# Shaping a Minibinder Against an HPt Domain

A tryptophan sits on a helix near the C-terminal end of our target, an HPt domain-containing protein from Alphaproteobacteria. Its broad indole ring offers a nonpolar surface among acidic neighbours.

Target sequence: MVVEVITLVQSESVRLDPDRLGGLYRQLGDAGAEDVVCRAIEELAVRLTNCERLWRARDWTALRKCARSLIAISEQIGMVALARVARQVTDAIDNGDYVATSAVLYRLIRVGEKSLTEVWDQQDLSI

Starting minibinder, 73 residues: MSDEEKARAIVRIFRRAYKMKKSGKSLEEVVKYIAEELKKLGLYSELLKPAIPKMMRVVFPEEELEEVYKMLQ

Predicted starting complex, target first:
């Protein structure tokens, strides 16, 4: 059913990896994990802004580097979907496919923004 | 203020602003909250740095952003 396919694509959820977040809290305690999560969120916001700027400037080398940073940040705090899309950006650049790079970058920004709201909606986080 | 303290403060301010917006607070109330909290901490200059514009786009729908920045002038 075409509606079901469209709904599935549009309803792609951004979920946090509860094992990764729980692991941070167990390893670092509430205060330490909060510091890591808040630092990661701030840095993620910086990197998303920079990815947009670098893409507009057609600086593919710097964009690739920025996207690699997003993979690391995302994995640190369990943003699985964001890490996957950031990896797709690096893959598109490595393939020299700059049309695909633009499309995947747009998705990166959307998934990144939704990932921020997901963390902020998380009732169990002590931030 | 250390980089960690700054990051925690900014993230907490914008998370609360997000929650205020989601609960139905007016645009003016949310913008005033952000401005006052940043000023209290000496972080109002951070409005020009990359993290805050991204968080603004998350808190406020695109169509509201021009008015938001007018209120912050």
């Amino acid at each position: 059913m075409v509606v079901e396919v469209i709904t599935l694509v549009q309803s792609e959820s951004v979920r946090l990896d509860p094992d990764r977040l729980g692991g941070l809290y167990r390893q670092l305690g509430d205060a330490g994990a909060e510091d890591v999560v808040c630092r990661a969120i701030e840095e993620l916001a910086v990197r998303l802004t920079n990815c947009e700027r670098l893409w507009r400037a057609r600086d593919w080398t710097a964009l690739r580097k920025c996207a690699r940073s997003l993979i690391a940040i995302s994995e640190q705090i369990g943003m699985v979907a964001l890490a996957r899309v950031a990896r797709q950006v690096t893959d598109a650049i490595d393939n020299g496919d700059y049309v695909a790079t633009s499309a995947v970058l747009y998705r990166l920004i959307r998934v990144g923004e939704k990932s921020l709201t997901e963390v902020w909606d998380q009732q169990d986080l002590s931030i | 203020m250390s980089d960690e303290e700054k990051a925690r403060a900014i993230v907490r301010i914008f998370r609360r602003a997000y929650k205020m917006k989601k609960s139905g607070k007016s645009l003016e109330e949310v913008v005033k909250y952000i401005a006052e909290e940043l000023k209290k901490l000496g972080l109002y200059s951070e409005l020009l740095k990359p993290a805050i514009p991204k968080m603004m786009r998350v808190v406020f729908p695109e169509e509201e952003l021009e008015e938001v920045y007018k209120m912050l002038q």

Every complex described here is a computed model, and every outcome is a prediction drawn from such models, not a measurement.

The tryptophan is Trp120. At the start, the binder meets it with Phe14, Arg15 and Tyr18 from helix 1, and Met55 and Val58 from helix 3. Each step makes replacements in the incumbent, the best design so far.

## 1. L47F

For binding to the target, L47F is predicted to be very harmful. Neither leucine nor phenylalanine at this helix 3 position keeps a steady hold on the target. The binder nevertheless shifts, and its Arg15 loses a hydrogen bond to the backbone of target Trp120, so the larger ring may act indirectly. The starting design remains the incumbent.

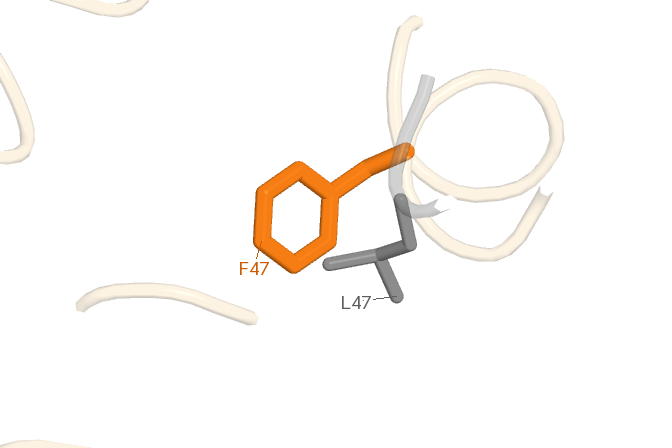
L47F, with the old binder overlaid on the new pose, the old side chain gray and the new orange; target residues, otherwise blue, are too distant to appear. Each close-up shows one of several predicted models, with close polar atoms joined by dashes; the discussion ignores those that don't recur across predictions.

## 2. R8K+R15V

With R8K+R15V, the binder is expected to grip the target far worse, and the pair is dropped. In helix 1, Arg8 forms a salt bridge with target Asp35, while Arg15 hydrogen-bonds to the target backbone at Trp120, Gln122 and Ile127. The variant cannot be placed reliably. Valine's inability to donate those bonds is a plausible cause, though lysine may contribute.

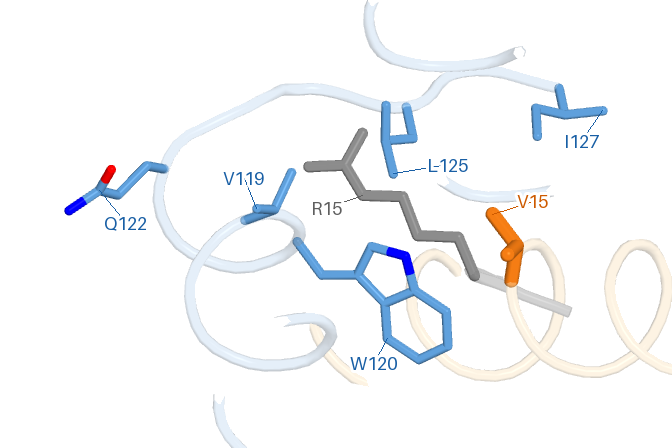
R15V beside target Trp120, Gln122 and Ile127.

## 3. I52V

Modelled binding after I52V is much weaker, so isoleucine stays. This helix 3 position has no lasting target contact in either form. Binder Arg57 gains a salt bridge to target Glu113, but binder Arg15 loses its bonds to the backbone of target Trp120 and Ile127. The contacts do not explain how so small a change spreads this far.

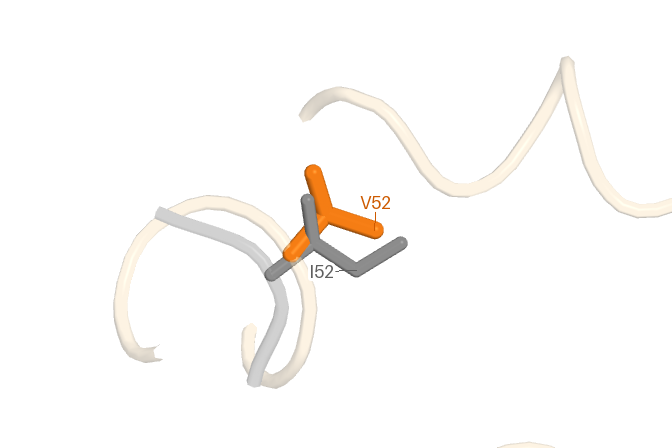
I52V, with the old binder overlaid on the new pose and no target residue near enough to draw.

## 4. Y18H+A51L

Versus the incumbent, Y18H+A51L is predicted to bind better, and both replacements are carried forward. In helix 1, His18 gives up tyrosine's contact with target Thr117, still rests against Trp120, and hydrogen-bonds to Asp124 as well as Asp121. In helix 3, Leu51 lies against target Ala45, whereas alanine met Glu42.

The binder also resettles. Its Arg12 and Arg15 gain salt bridges to target Glu42 and Asp124 respectively, while its Arg8 loses the bridge to target Asp35. A compact polar ring plausibly suits the aspartates, and leucine the nonpolar patch, but neither replacement can take the credit alone.

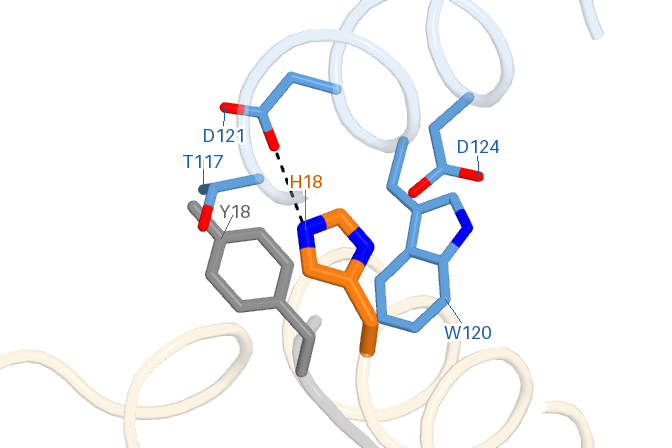
Y18H with target Thr117, Trp120, Asp121 and Asp124.

## 5. K19H+V58W

For the K19H+V58W variant, computed affinity declines sharply, and the incumbent stands. Lys19 in helix 1 only grazes the target, but Val58 in helix 3 nestles among target Glu113, Leu116, Thr117 and Trp120. No trustworthy pose emerges. Tryptophan may overfill the space that valine occupies, although its effect is not isolated.

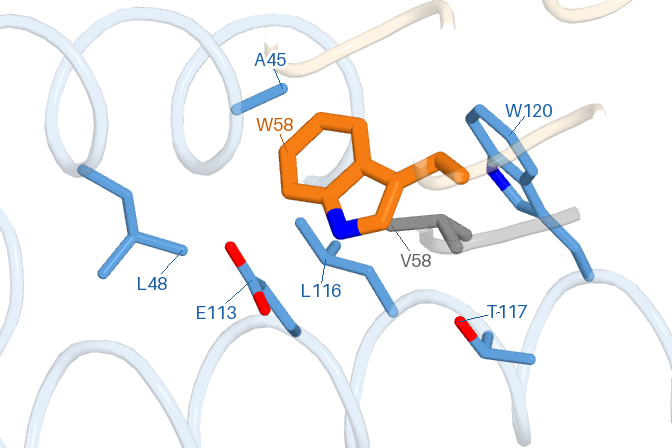
V58W among target Glu113, Leu116, Thr117 and Trp120.

## 6. A7G+R8P

The prediction is that A7G+R8P greatly weakens binding, so neither is kept. Binder Ala7 brushes target Val46, and binder Arg8 leans on target Glu42; the variant's placement is uncertain. Glycine adds flexibility and proline lacks the backbone NH that a helix uses, so the pair may destabilize helix 1.

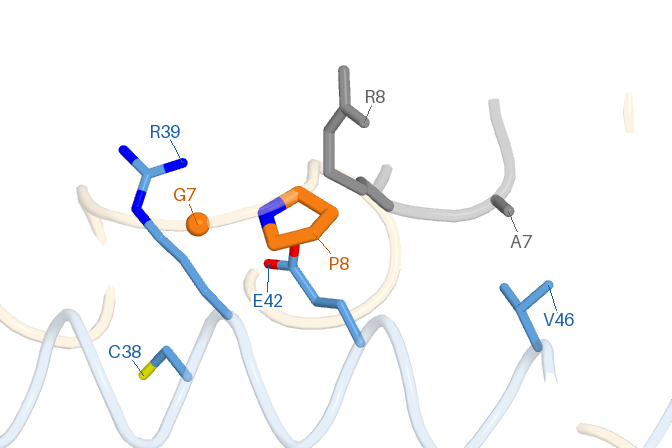
A7G+R8P overlaid on the earlier pose, near target Cys38, Arg39, Glu42 and Val46.

## 7. R8N+H18Q

R8N+H18Q is computed to be very harmful to binding and is discarded. These helix 1 replacements remove the arginine beside target Glu42 and the histidine that joins target Trp120, Asp121 and Asp124. The model settles on no dependable arrangement. Glutamine can hydrogen-bond but has no ring, and asparagine is a poor helix former; either could matter.

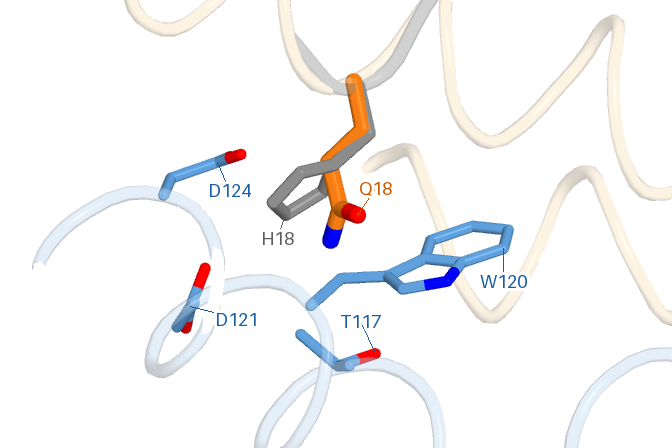
H18Q overlaid on the earlier pose, with target Thr117, Trp120, Asp121 and Asp124.

## 8. R8H+V59L

With R8H+V59L, the predicted grip is far worse, and the incumbent is unchanged. Binder Arg8 again leaves its place against target Glu42, while Val59 in helix 3, which only skims target Trp120, becomes larger. The new contacts cannot be assigned with confidence. Each variant lacking Arg8 fares badly, but always with a second replacement, so its importance is only suggested.

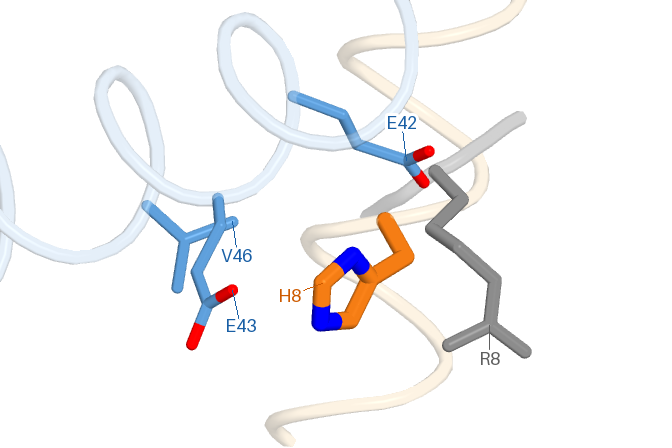
R8H near target Glu42, Glu43 and Val46.

## 9. P50D

Predicted binding after P50D is stronger, and this variant becomes the incumbent. Pro50 in helix 3 rests on target Thr49, whereas Asp50 lies against target Arg53 and forms salt bridges with Arg53 and Arg56. Elsewhere, binder Arg15 gains a hydrogen bond to target Gln123, and binder Leu47 reaches target Thr49. This replacement is tested alone, and the likeliest explanation is that its carboxylate complements a positive patch that proline cannot use.

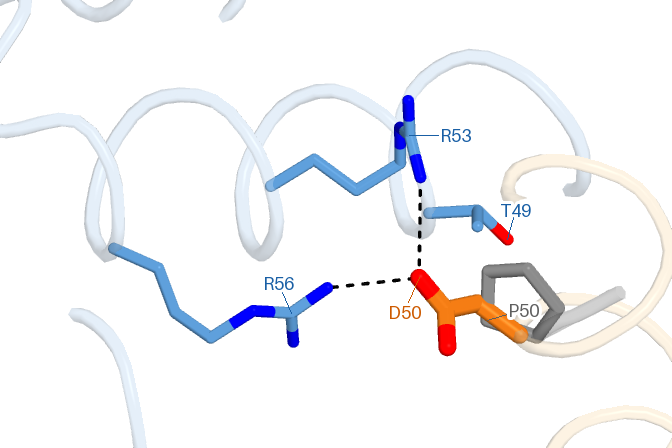
P50D with target Thr49, Arg53 and Arg56.

## 10. V11D+H18F

Versus the incumbent, V11D+H18F is expected to bind far worse and is set aside. In helix 1, Val11 touches target Glu42 and Trp120, so aspartate would bring a negative charge beside an acid and a nonpolar ring. Phenylalanine cannot reproduce the hydrogen bonds from binder His18 to target Asp121 and Asp124. Both explanations are inferences, since the variant has no reliable pose.

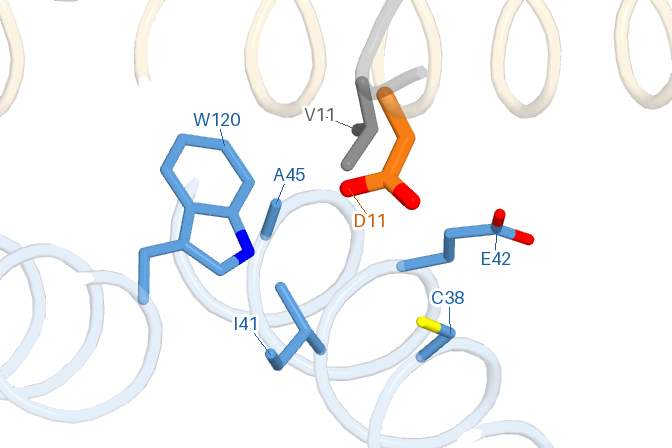
V11D overlaid on the earlier pose, near target Ile41, Glu42, Ala45 and Trp120.

## 11. R15A+R57F

For R15A+R57F, modelled affinity falls steeply, and both arginines stay. Arg15 in helix 1 lies on target Trp120, hydrogen-bonds to Gln123 and pairs with Asp124. Arg57 in helix 3 pairs with target Glu113. The variant finds no convincing placement, perhaps because both helices lose a positive charge facing an acidic surface.

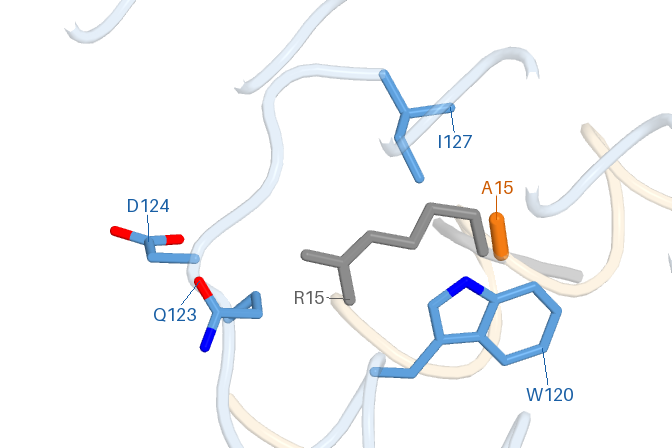
R15A beside target Trp120, Gln123, Asp124 and Ile127.

## 12. R15K+H18Y

The expectation is that R15K+H18Y weakens binding, so it is not adopted. Binder Lys15 still reaches target Trp120 and Gln123, and binder Tyr18 still hydrogen-bonds to target Asp121, but neither engages Asp124. Binder Lys19 picks up that aspartate, while binder Phe14 loses contact with Trp120. Arginine and histidine together seem to fit this corner better than their similar substitutes.

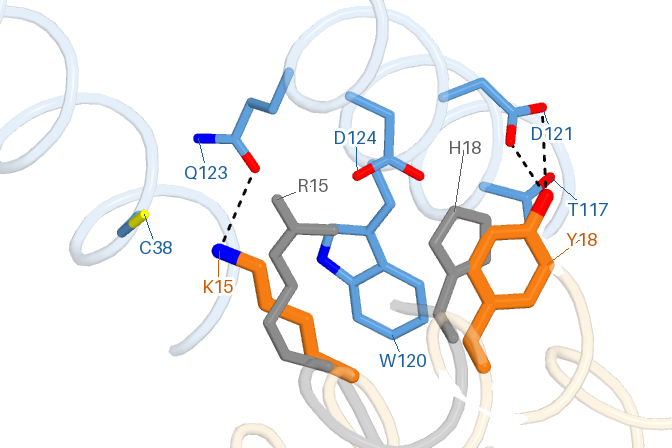
R15K+H18Y with target Thr117, Trp120, Asp121, Gln123 and Asp124.

## 13. L47F+K54L

For binding to the target, L47F+K54L is predicted to be beneficial, and both helix 3 replacements join the incumbent. Binder Leu47 touches target Thr49 and Arg53; phenylalanine extends this to Val46 and Asn50. Binder Leu54 gives up lysine's salt bridges to target Glu52 and Glu113 but stays against Leu48 and Glu113. Better nonpolar packing may outweigh the lost charge pairs.

Recall that L47F alone fares badly in step 1, where position 47 has no steady target contact. The ring now has a surface to lie on, which may explain the difference, although K54L could also be responsible.

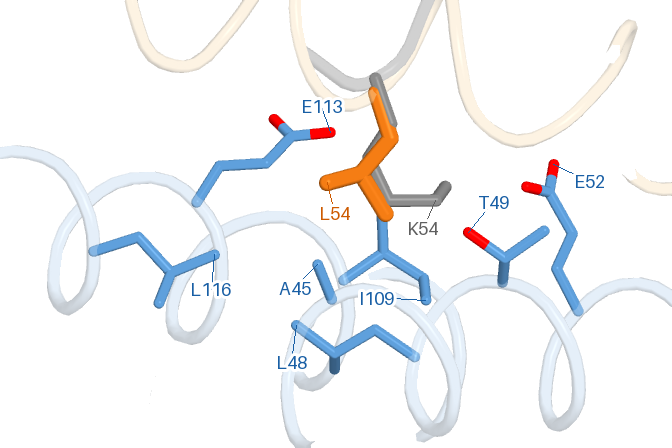
K54L among target Leu48, Thr49, Glu52 and Glu113.

## 14. F47L+L51G

With F47L+L51G, the binder grips worse in the model, and the pair is rejected. Binder Leu47 does not hold the target patch that phenylalanine covers, from Val46 to Arg53. Binder Gly51 loses target Ala45 and scarcely reaches Thr49. New salt bridges from binder Asp3 and Glu4 to target Arg53 and Arg47 apparently fail to compensate. Lost packing is a likely cause, and glycine may also loosen helix 3.

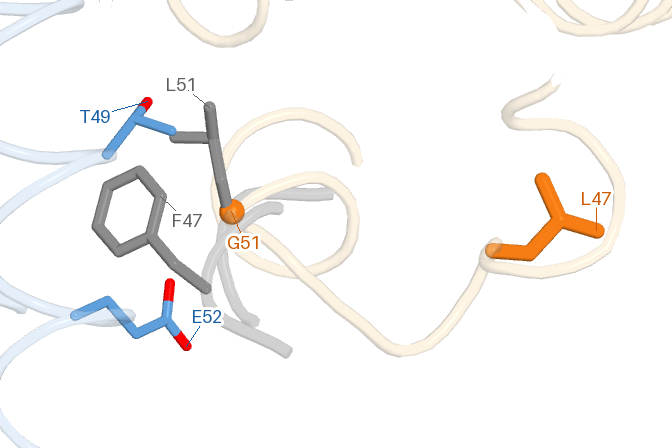
F47L+L51G, with the old binder overlaid on the new pose, near target Thr49 and Glu52.

## 15. R12L

Computed binding after R12L is weaker, so arginine is retained. Arg12 in helix 1 forms a salt bridge with target Glu42, which leucine hardly contacts. Binder Arg8 takes up a bridge to that glutamate, yet the variant still trails. A positive charge at position 12 may therefore be useful in itself.

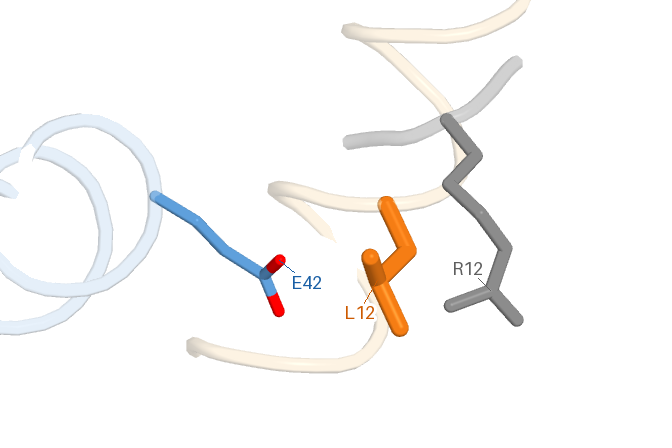
R12L beside target Glu42.

## 16. M55F

Versus the incumbent, M55F is predicted to bind worse and is left behind. Met55 in helix 3 touches target Trp120, and phenylalanine reaches Ala45 as well. However, binder Arg12 loses its bridge to target Glu42, binder Glu46 its backbone hydrogen bond to target Arg53, and binder Phe47 its contact with target Asn50. The rigid ring may gain local contact at the expense of the wider fit.

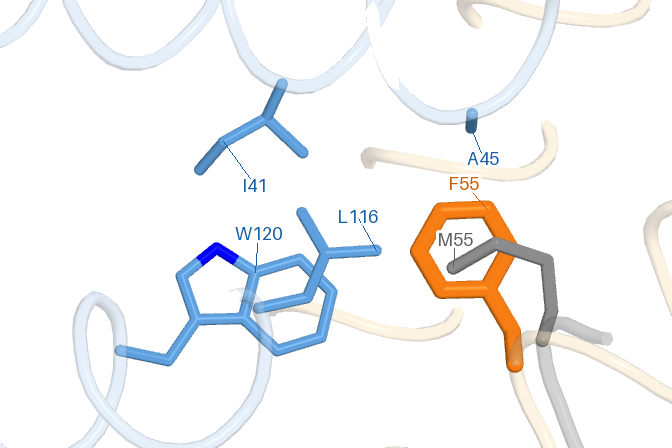
M55F among target Ile41, Ala45, Leu116 and Trp120.

## 17. R12K

For the R12K variant, predicted affinity holds about steady, and the incumbent keeps Arg12. Lysine, like leucine in step 15, makes only glancing contact with target Glu42, yet it carries no clear penalty. This suggests that positive charge near the glutamate matters more than the particular salt bridge.

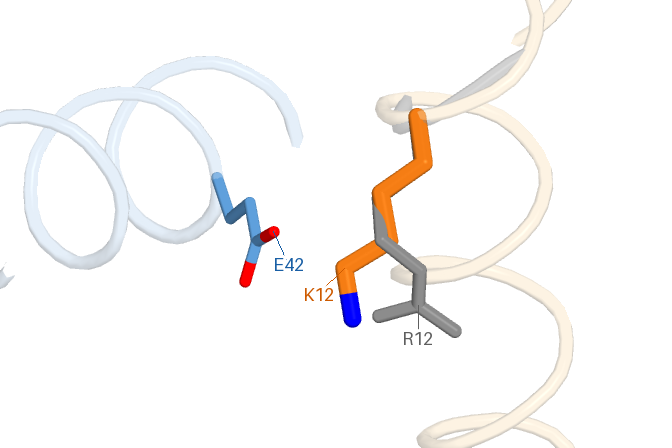
R12K beside target Glu42.

## What the target wants from a binder

The best design is that of step 13, carrying Y18H+L47F+P50D+A51L+K54L. It is predicted to bind far better than the start, with a confidently modelled interface.

Final sequence: MSDEEKARAIVRIFRRAHKMKKSGKSLEEVVKYIAEELKKLGLYSEFLKDLIPLMMRVVFPEEELEEVYKMLQ

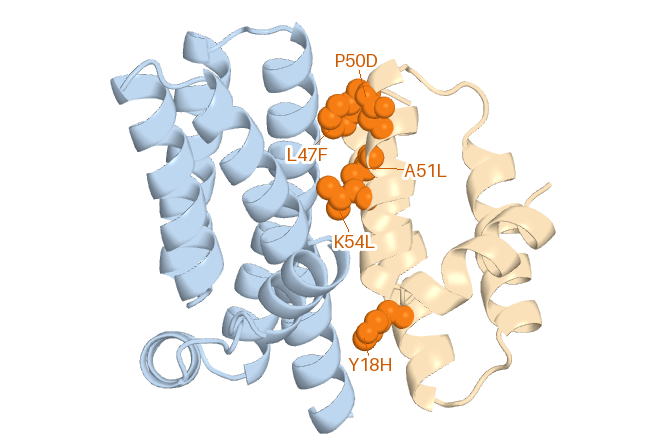
The final complex, with the target pale blue, the binder pale orange and side chains that differ from the start as orange spheres.

The predictions favor surrounding target Trp120 with binder Phe14, Arg15, His18, a flexible Met55 and a compact Val58. Nearby, the target's acids are best met by positive charges and hydrogen-bond donors. In the binder, this means arginine or lysine at 12 for Glu42, Arg15 and His18 for Asp124, His18 and Lys22 for Asp121, and Arg57 for Glu113.

Along binder helix 3, the predictions favor aspartate at 50, facing target Arg53 and Arg56, and substantial nonpolar side chains at 47, 51 and 54, with phenylalanine at 47 favored only in the later setting. They disfavor shortening binder Ile52, placing phenylalanine at 55 or exchanging the charge at 12 for leucine. Paired replacements also warn, less specifically, against losing Arg8, putting an acid at 11 or a bulky ring at 58, and introducing glycine or proline into the contacting helices.